Student: The target is a 4-fold beta flower domain-containing protein: MKFLYDSNGKQIAYEDDGDLFSEDGKYLGYYYDDYEIFVSKNGRYLGEIYDDDRLVARINSGFSSTKFSVRSGSVGTRYSGYSTSGISLPSQYENVKDI

The starting binder is a nanobody: QVQLVETGGGLVQAGGSLRLSCAASGNTFGIFIMGWYRQAPGKQRELVAAISSKGRAVYADSVQGRFTISRDNAKNAVYLQMNSLTPEDTAVYFCNAVQARRSRGFTYDDYWGQGTQVTVSS

Where do they meet?

Tutor: The nanobody's CDR2 loop covers target Asp33, Asp34 and Tyr35, its framework lies against target Gly62 and Phe63, and CDR3 reaches target Glu36 and Glu48. Numbering is sequential, following no antibody scheme. All structures and binding changes here are computed predictions, not observations.

Student: What happens with valine in place of Ala57, tyrosine in place of Val58 and aspartate in place of Arg101?

Tutor: Ala57 grazes target Tyr35, Val58 nestles among target Tyr35, Phe63, Thr66 and Phe68, and Arg101 pairs with target Glu48. Predicted binding is much weaker, with no reliable pose. Crowding by tyrosine or repulsion of aspartate could be responsible.

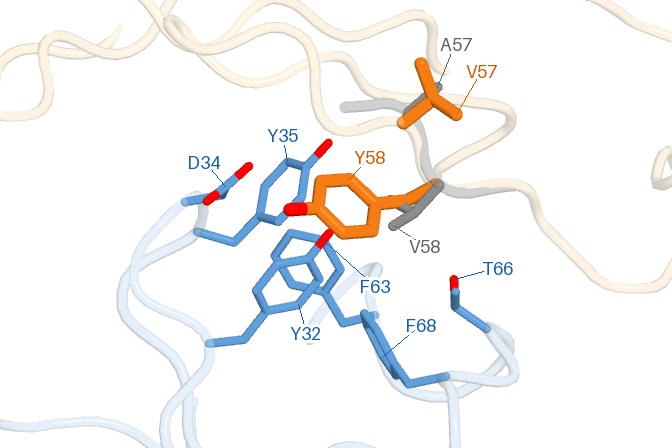
Tyrosine in place of Val58 and valine in place of Ala57 are overlaid near target Tyr35 and Phe68, with old side chains gray, new ones orange and target residues blue. Here and below, any dashes link polar atoms that lie close in one sampled model; some don't hold up in repeat predictions, and the text doesn't count them.

Student: And leucine in place of Ile33, serine in place of Ala100 and aspartate in place of Thr107?

Tutor: Ile33 rests on target Tyr35, Ala100 skims target Glu36, and Thr107 has no lasting contact. This mutant's predicted binding is far weaker and its placement uncertain. Extra negative charge may suit this acidic surface poorly.

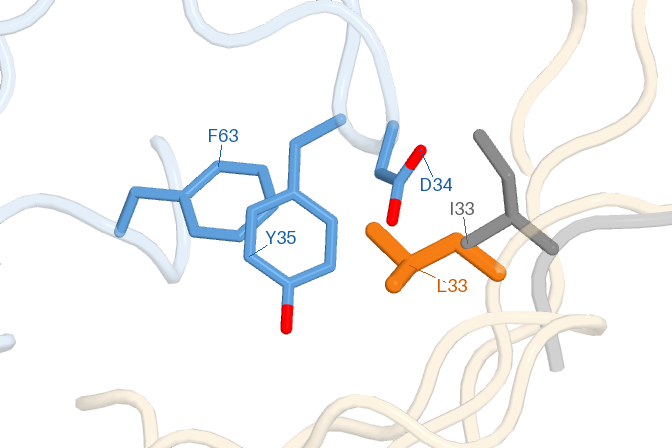
Leucine in place of Ile33 appears beside target Tyr35.

Student: What about valine in place of Lys54, tyrosine in place of Ala100 and tryptophan in place of Arg102?

Tutor: Lys54 forms a salt bridge with target Asp33. Ala100 and Arg102 meet target Glu36, the latter through a backbone hydrogen bond. Predicted binding comes out much weaker, without a dependable structure. Lost charge and added bulk are both suspects.

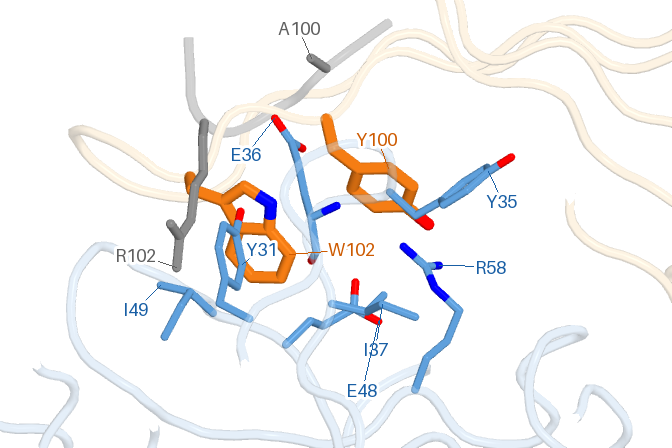
Tryptophan in place of Arg102 and tyrosine in place of Ala100 are overlaid near target Glu36.

Student: Leucine in place of Ile33, serine in place of Lys54 and asparagine in place of Arg101?

Tutor: The originals contact target Tyr35, Asp33 and Glu48, respectively. Binding is predicted to be far weaker, and no clear arrangement emerges, plausibly because neutral side chains cannot keep the salt bridges.

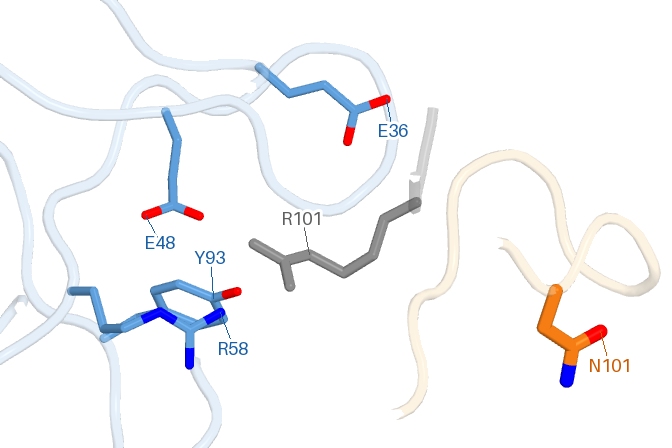
Asparagine in place of Arg101 is overlaid near target Glu36 and Glu48.

Student: How about serine in place of Phe29 and proline in place of Ala57?

Tutor: Phe29 makes no consistent contact, and Ala57 brushes target Tyr35. Predicted binding is stronger, so this becomes the working design. Neither swap adds contacts directly. Elsewhere, binder Phe32 and Tyr108 settle against target Glu36, while Ala50 stops packing against target Tyr35. Binder Arg101 loses its backbone bond to target Glu36 but escapes the like charge of target Arg58. Proline may help by stiffening CDR2, though its effect isn't isolated.

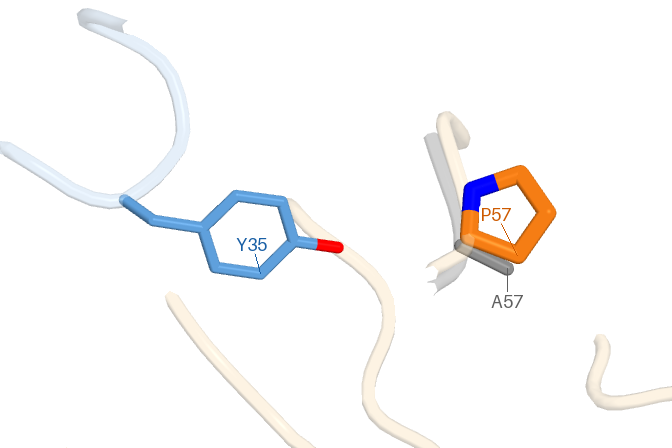
Proline in place of Ala57 appears beside target Tyr35.

Student: What does tyrosine in place of both Lys54 and Arg56 do?

Tutor: Each currently forms salt bridges with target Asp33 and Asp34. The mutant has much weaker predicted binding than the working design, and no trustworthy pose. Aromatic rings probably cannot replace that charge pairing.

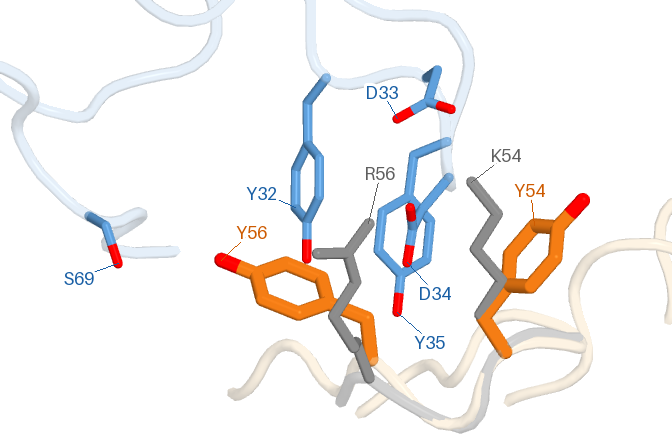
Tyrosines in place of Lys54 and Arg56 are overlaid near target Asp33 and Asp34.

Student: And asparagine in place of Ser52, with serine in place of Pro57?

Tutor: Ser52 fits against target Asp34 and Tyr35, hydrogen bonding with both, while Pro57 grazes that tyrosine. Predicted binding is far weaker, leaving the geometry unresolved. Asparagine may be too large, or losing proline may loosen the loop.

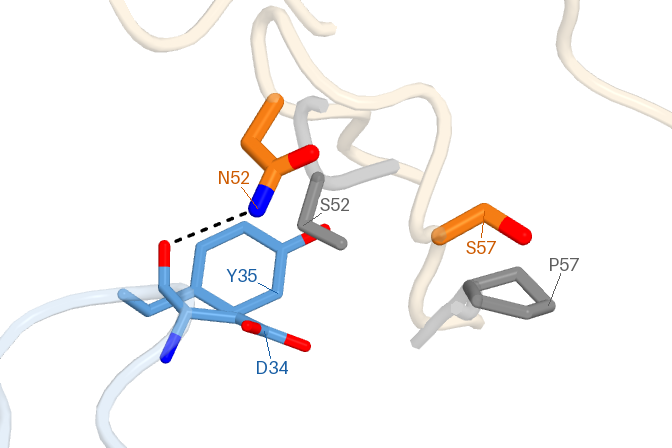
Asparagine in place of Ser52 and serine in place of Pro57 appear with target Asp34 and Tyr35.

Student: Histidine in place of both Phe32 and Val58?

Tutor: Phe32 lies against target Tyr35 and Glu36, and Val58 against target Tyr35, Thr66 and Phe68. Much weaker predicted binding follows, with no convincing placement. Polar histidine may be a poor substitute in this nonpolar packing.

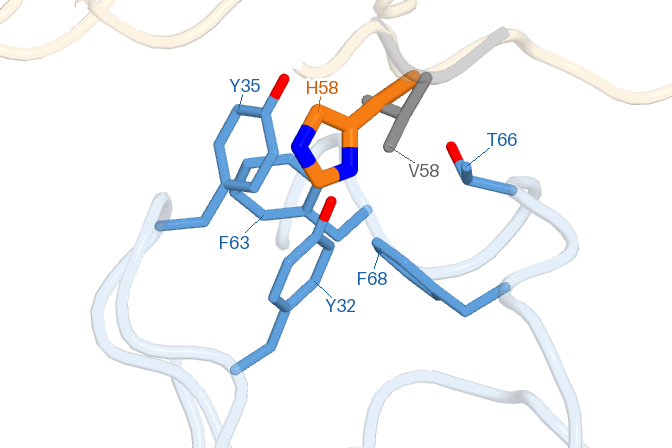
Histidine in place of Val58 is overlaid near target Tyr35 and Phe68.

Student: What about threonine in place of Ser52 and phenylalanine in place of Tyr59?

Tutor: Ser52 bonds to target Asp34 and Tyr35, whereas Tyr59 only skims target Thr66 and Lys67. Predicted binding is far weaker and the pose unreliable. Perhaps even an extra methyl crowds position 52, although the other swap could contribute.

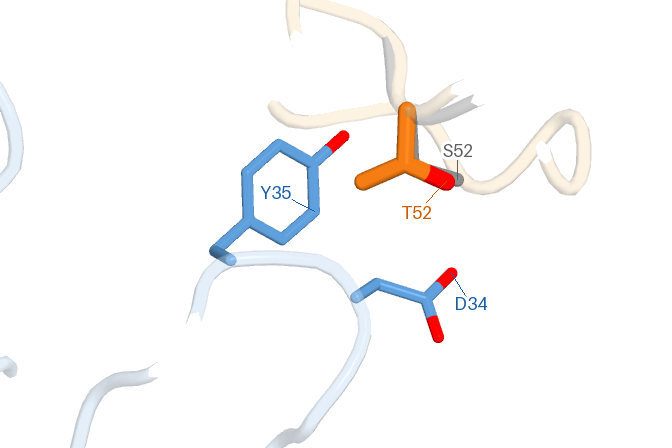
Threonine in place of Ser52 is overlaid near target Asp34 and Tyr35.

Student: Glutamate in place of Lys54 and lysine in place of Arg56?

Tutor: Both originals pair with target Asp33 and Asp34. Here predicted binding is much weaker. Glu54 hardly reaches target Asp34, and Lys56 keeps a salt bridge to that aspartate alone. Target Asp33 loses these partners, and the acidic patch probably repels the glutamate.

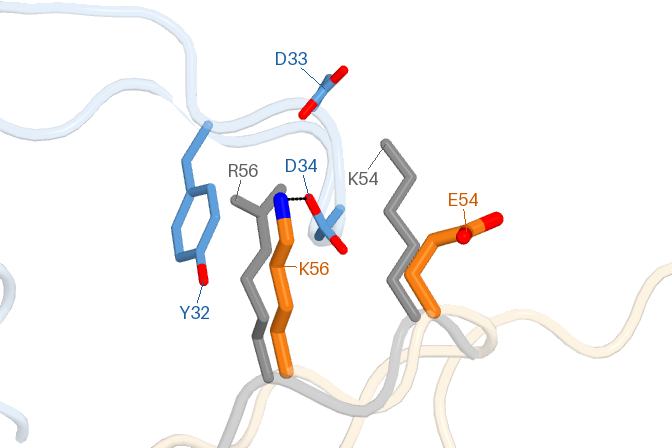
Glutamate in place of Lys54 and lysine in place of Arg56 appear with target Asp33 and Asp34.

Student: How about arginine in place of Lys54, proline in place of Ala100 and isoleucine in place of Tyr108?

Tutor: Lys54 pairs with those same aspartates, Ala100 now lacks a steady partner, and Tyr108 packs and hydrogen bonds with target Glu36. Predicted binding is weaker. Arg54 preserves the salt bridges and Pro100 makes no stable contact, but Ile108 merely brushes target Arg58. Losing tyrosine's contacts is a plausible cause.

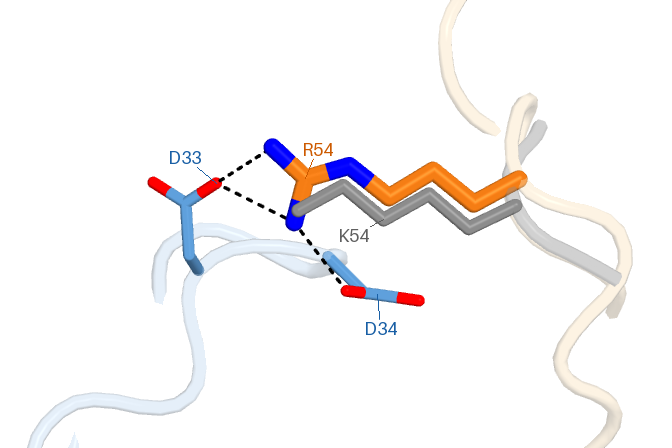
Arginine in place of Lys54 appears beside target Asp33 and Asp34.

Student: And isoleucine in place of Thr28, valine in place of Tyr59 and serine in place of Gly105?

Tutor: Only Tyr59 touches the target, lightly, at Thr66 and Lys67. Stronger predicted binding makes this mutant the working design. Ile28 has no regular contact, Val59 grazes target Thr66, and Ser105 skims target Asp51 and Asp52. Binder Val58 regains packing with target Phe63, and Phe106 gains it with target Asp52, so the benefit may be indirect.

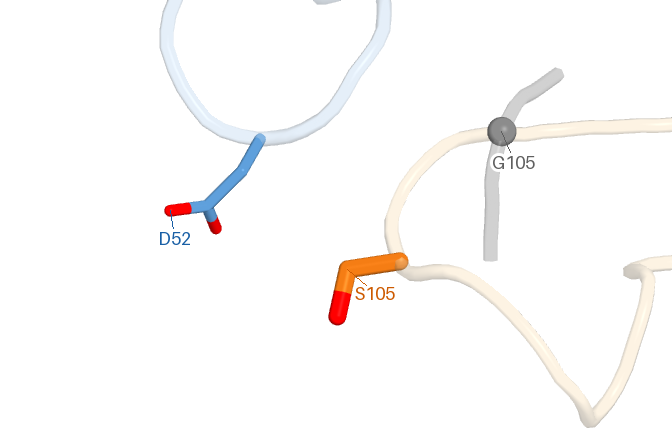
Serine in place of Gly105 appears near target Asp52, with the earlier binder overlaid.

Student: Leucine in place of Ile51 and valine in place of Tyr108?

Tutor: Ile51 just reaches target Tyr35, and Tyr108 holds target Glu36. Predicted binding turns far weaker, with no credible pose. Valine lacks tyrosine's reach and hydroxyl, which may explain it.

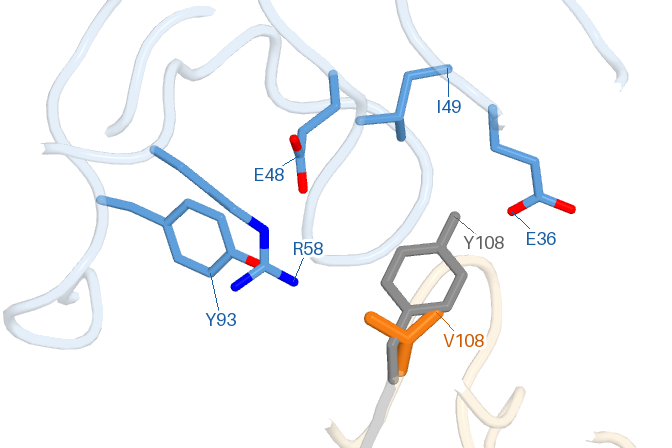
Valine in place of Tyr108 appears with target Glu36 and Arg58.

Student: What about aspartate in place of Ser29, leucine in place of Ile33 and isoleucine in place of Tyr108?

Tutor: Ser29 has no persistent contact, while Ile33 and Tyr108 meet target Tyr35 and Glu36, respectively. Binding is predicted to be much weaker, and new contacts can't be assigned. Disturbed packing against those neighboring target residues may be the cause.

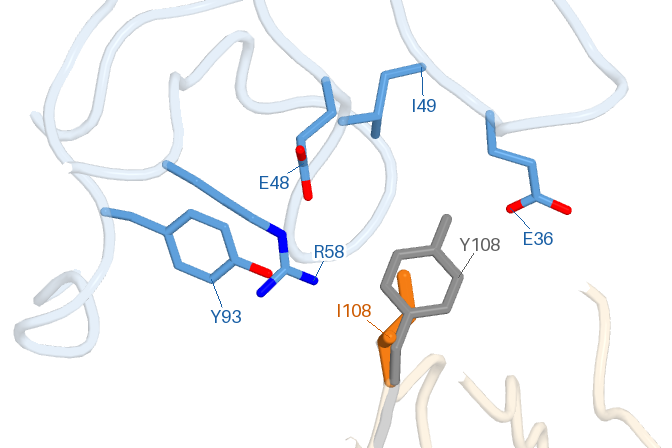
Isoleucine in place of Tyr108 is overlaid near target Glu36 and Arg58.

Student: Leucine in place of both Ala50 and Phe106, with tryptophan in place of Ser52?

Tutor: Ala50 and Ser52 make backbone hydrogen bonds with target Tyr35, and Phe106 rests on target Ile49 and Asp52. The result is far weaker predicted binding, without a settled pose. Bulk in CDR2 probably obstructs the fit, and losing the phenyl ring may also matter.

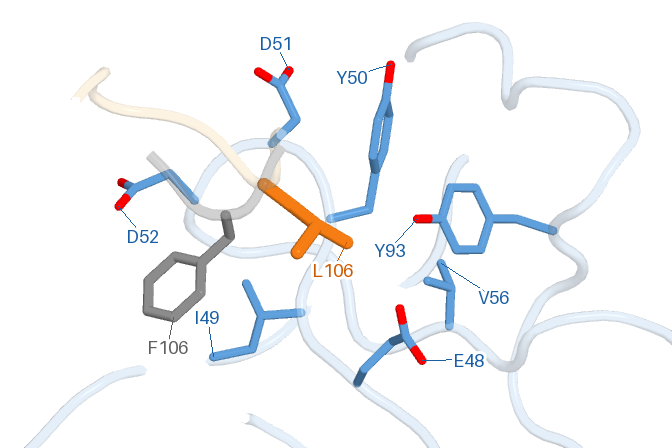
Leucine in place of Phe106 is overlaid near target Ile49 and Asp52.

Student: And lysine in place of Arg104, with isoleucine in place of Thr107?

Tutor: Arg104 brushes target Tyr50 and Asp51, and Thr107 now leans on that tyrosine. Predicted binding is stronger, and both swaps join the working design. Lys104 forms a salt bridge with target Asp51, while Ile107 lies against target Tyr50 and Asp51. Charge pairing and broader packing could each help.

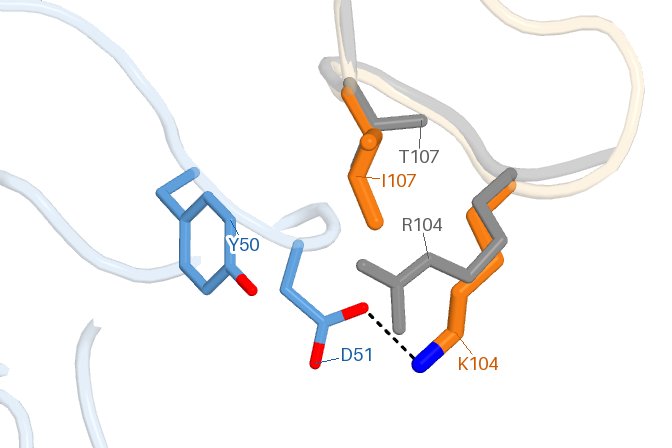
Lysine in place of Arg104 and isoleucine in place of Thr107 appear with target Tyr50 and Asp51.

Student: Which design is best overall?

Tutor: That one, whose predicted binding is much stronger than the starting nanobody's. It carries Ile28, Ser29, Pro57, Val59, Lys104, Ser105 and Ile107: QVQLVETGGGLVQAGGSLRLSCAASGNISGIFIMGWYRQAPGKQRELVAAISSKGRPVVADSVQGRFTISRDNAKNAVYLQMNSLTPEDTAVYFCNAVQARRSKSFIYDDYWGQGTQVTVSS

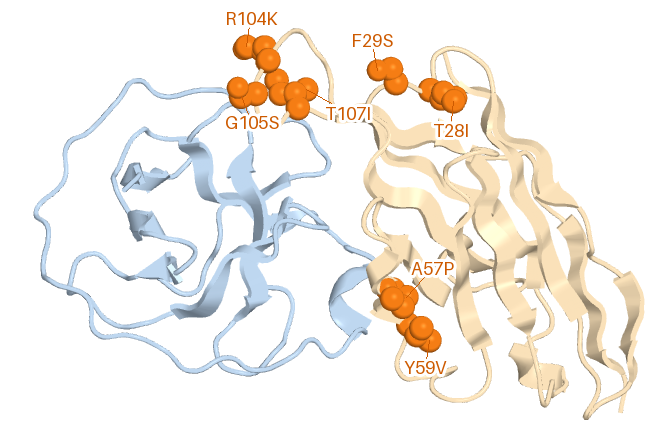
The whole complex shows the target in pale blue and the binder in pale orange, with changed side chains as orange spheres.

Student: So what does this target want from a binder?

Tutor: The predictions favor positive side chains at binder positions 54 and 56, facing target Asp33 and Asp34, with small Ala50 and Ser52 nearby. They favor nonpolar Ile33 and Val58 around target Tyr35, and aromatic Phe32 and Tyr108 against target Glu36. Along target Ile49 to Asp52, they favor Lys104 for charge pairing, with Phe106 and Ile107 for packing. Framework Leu47 and Asp61 contact target Phe63 and Arg44, respectively, but are never varied.

Every mutant combines swaps, so individual preferences remain inferences. Still, the predictions argue against removing the positive charges in CDR2, enlarging Ser52, putting a ring at binder position 58, or trading Tyr108 for a short aliphatic side chain.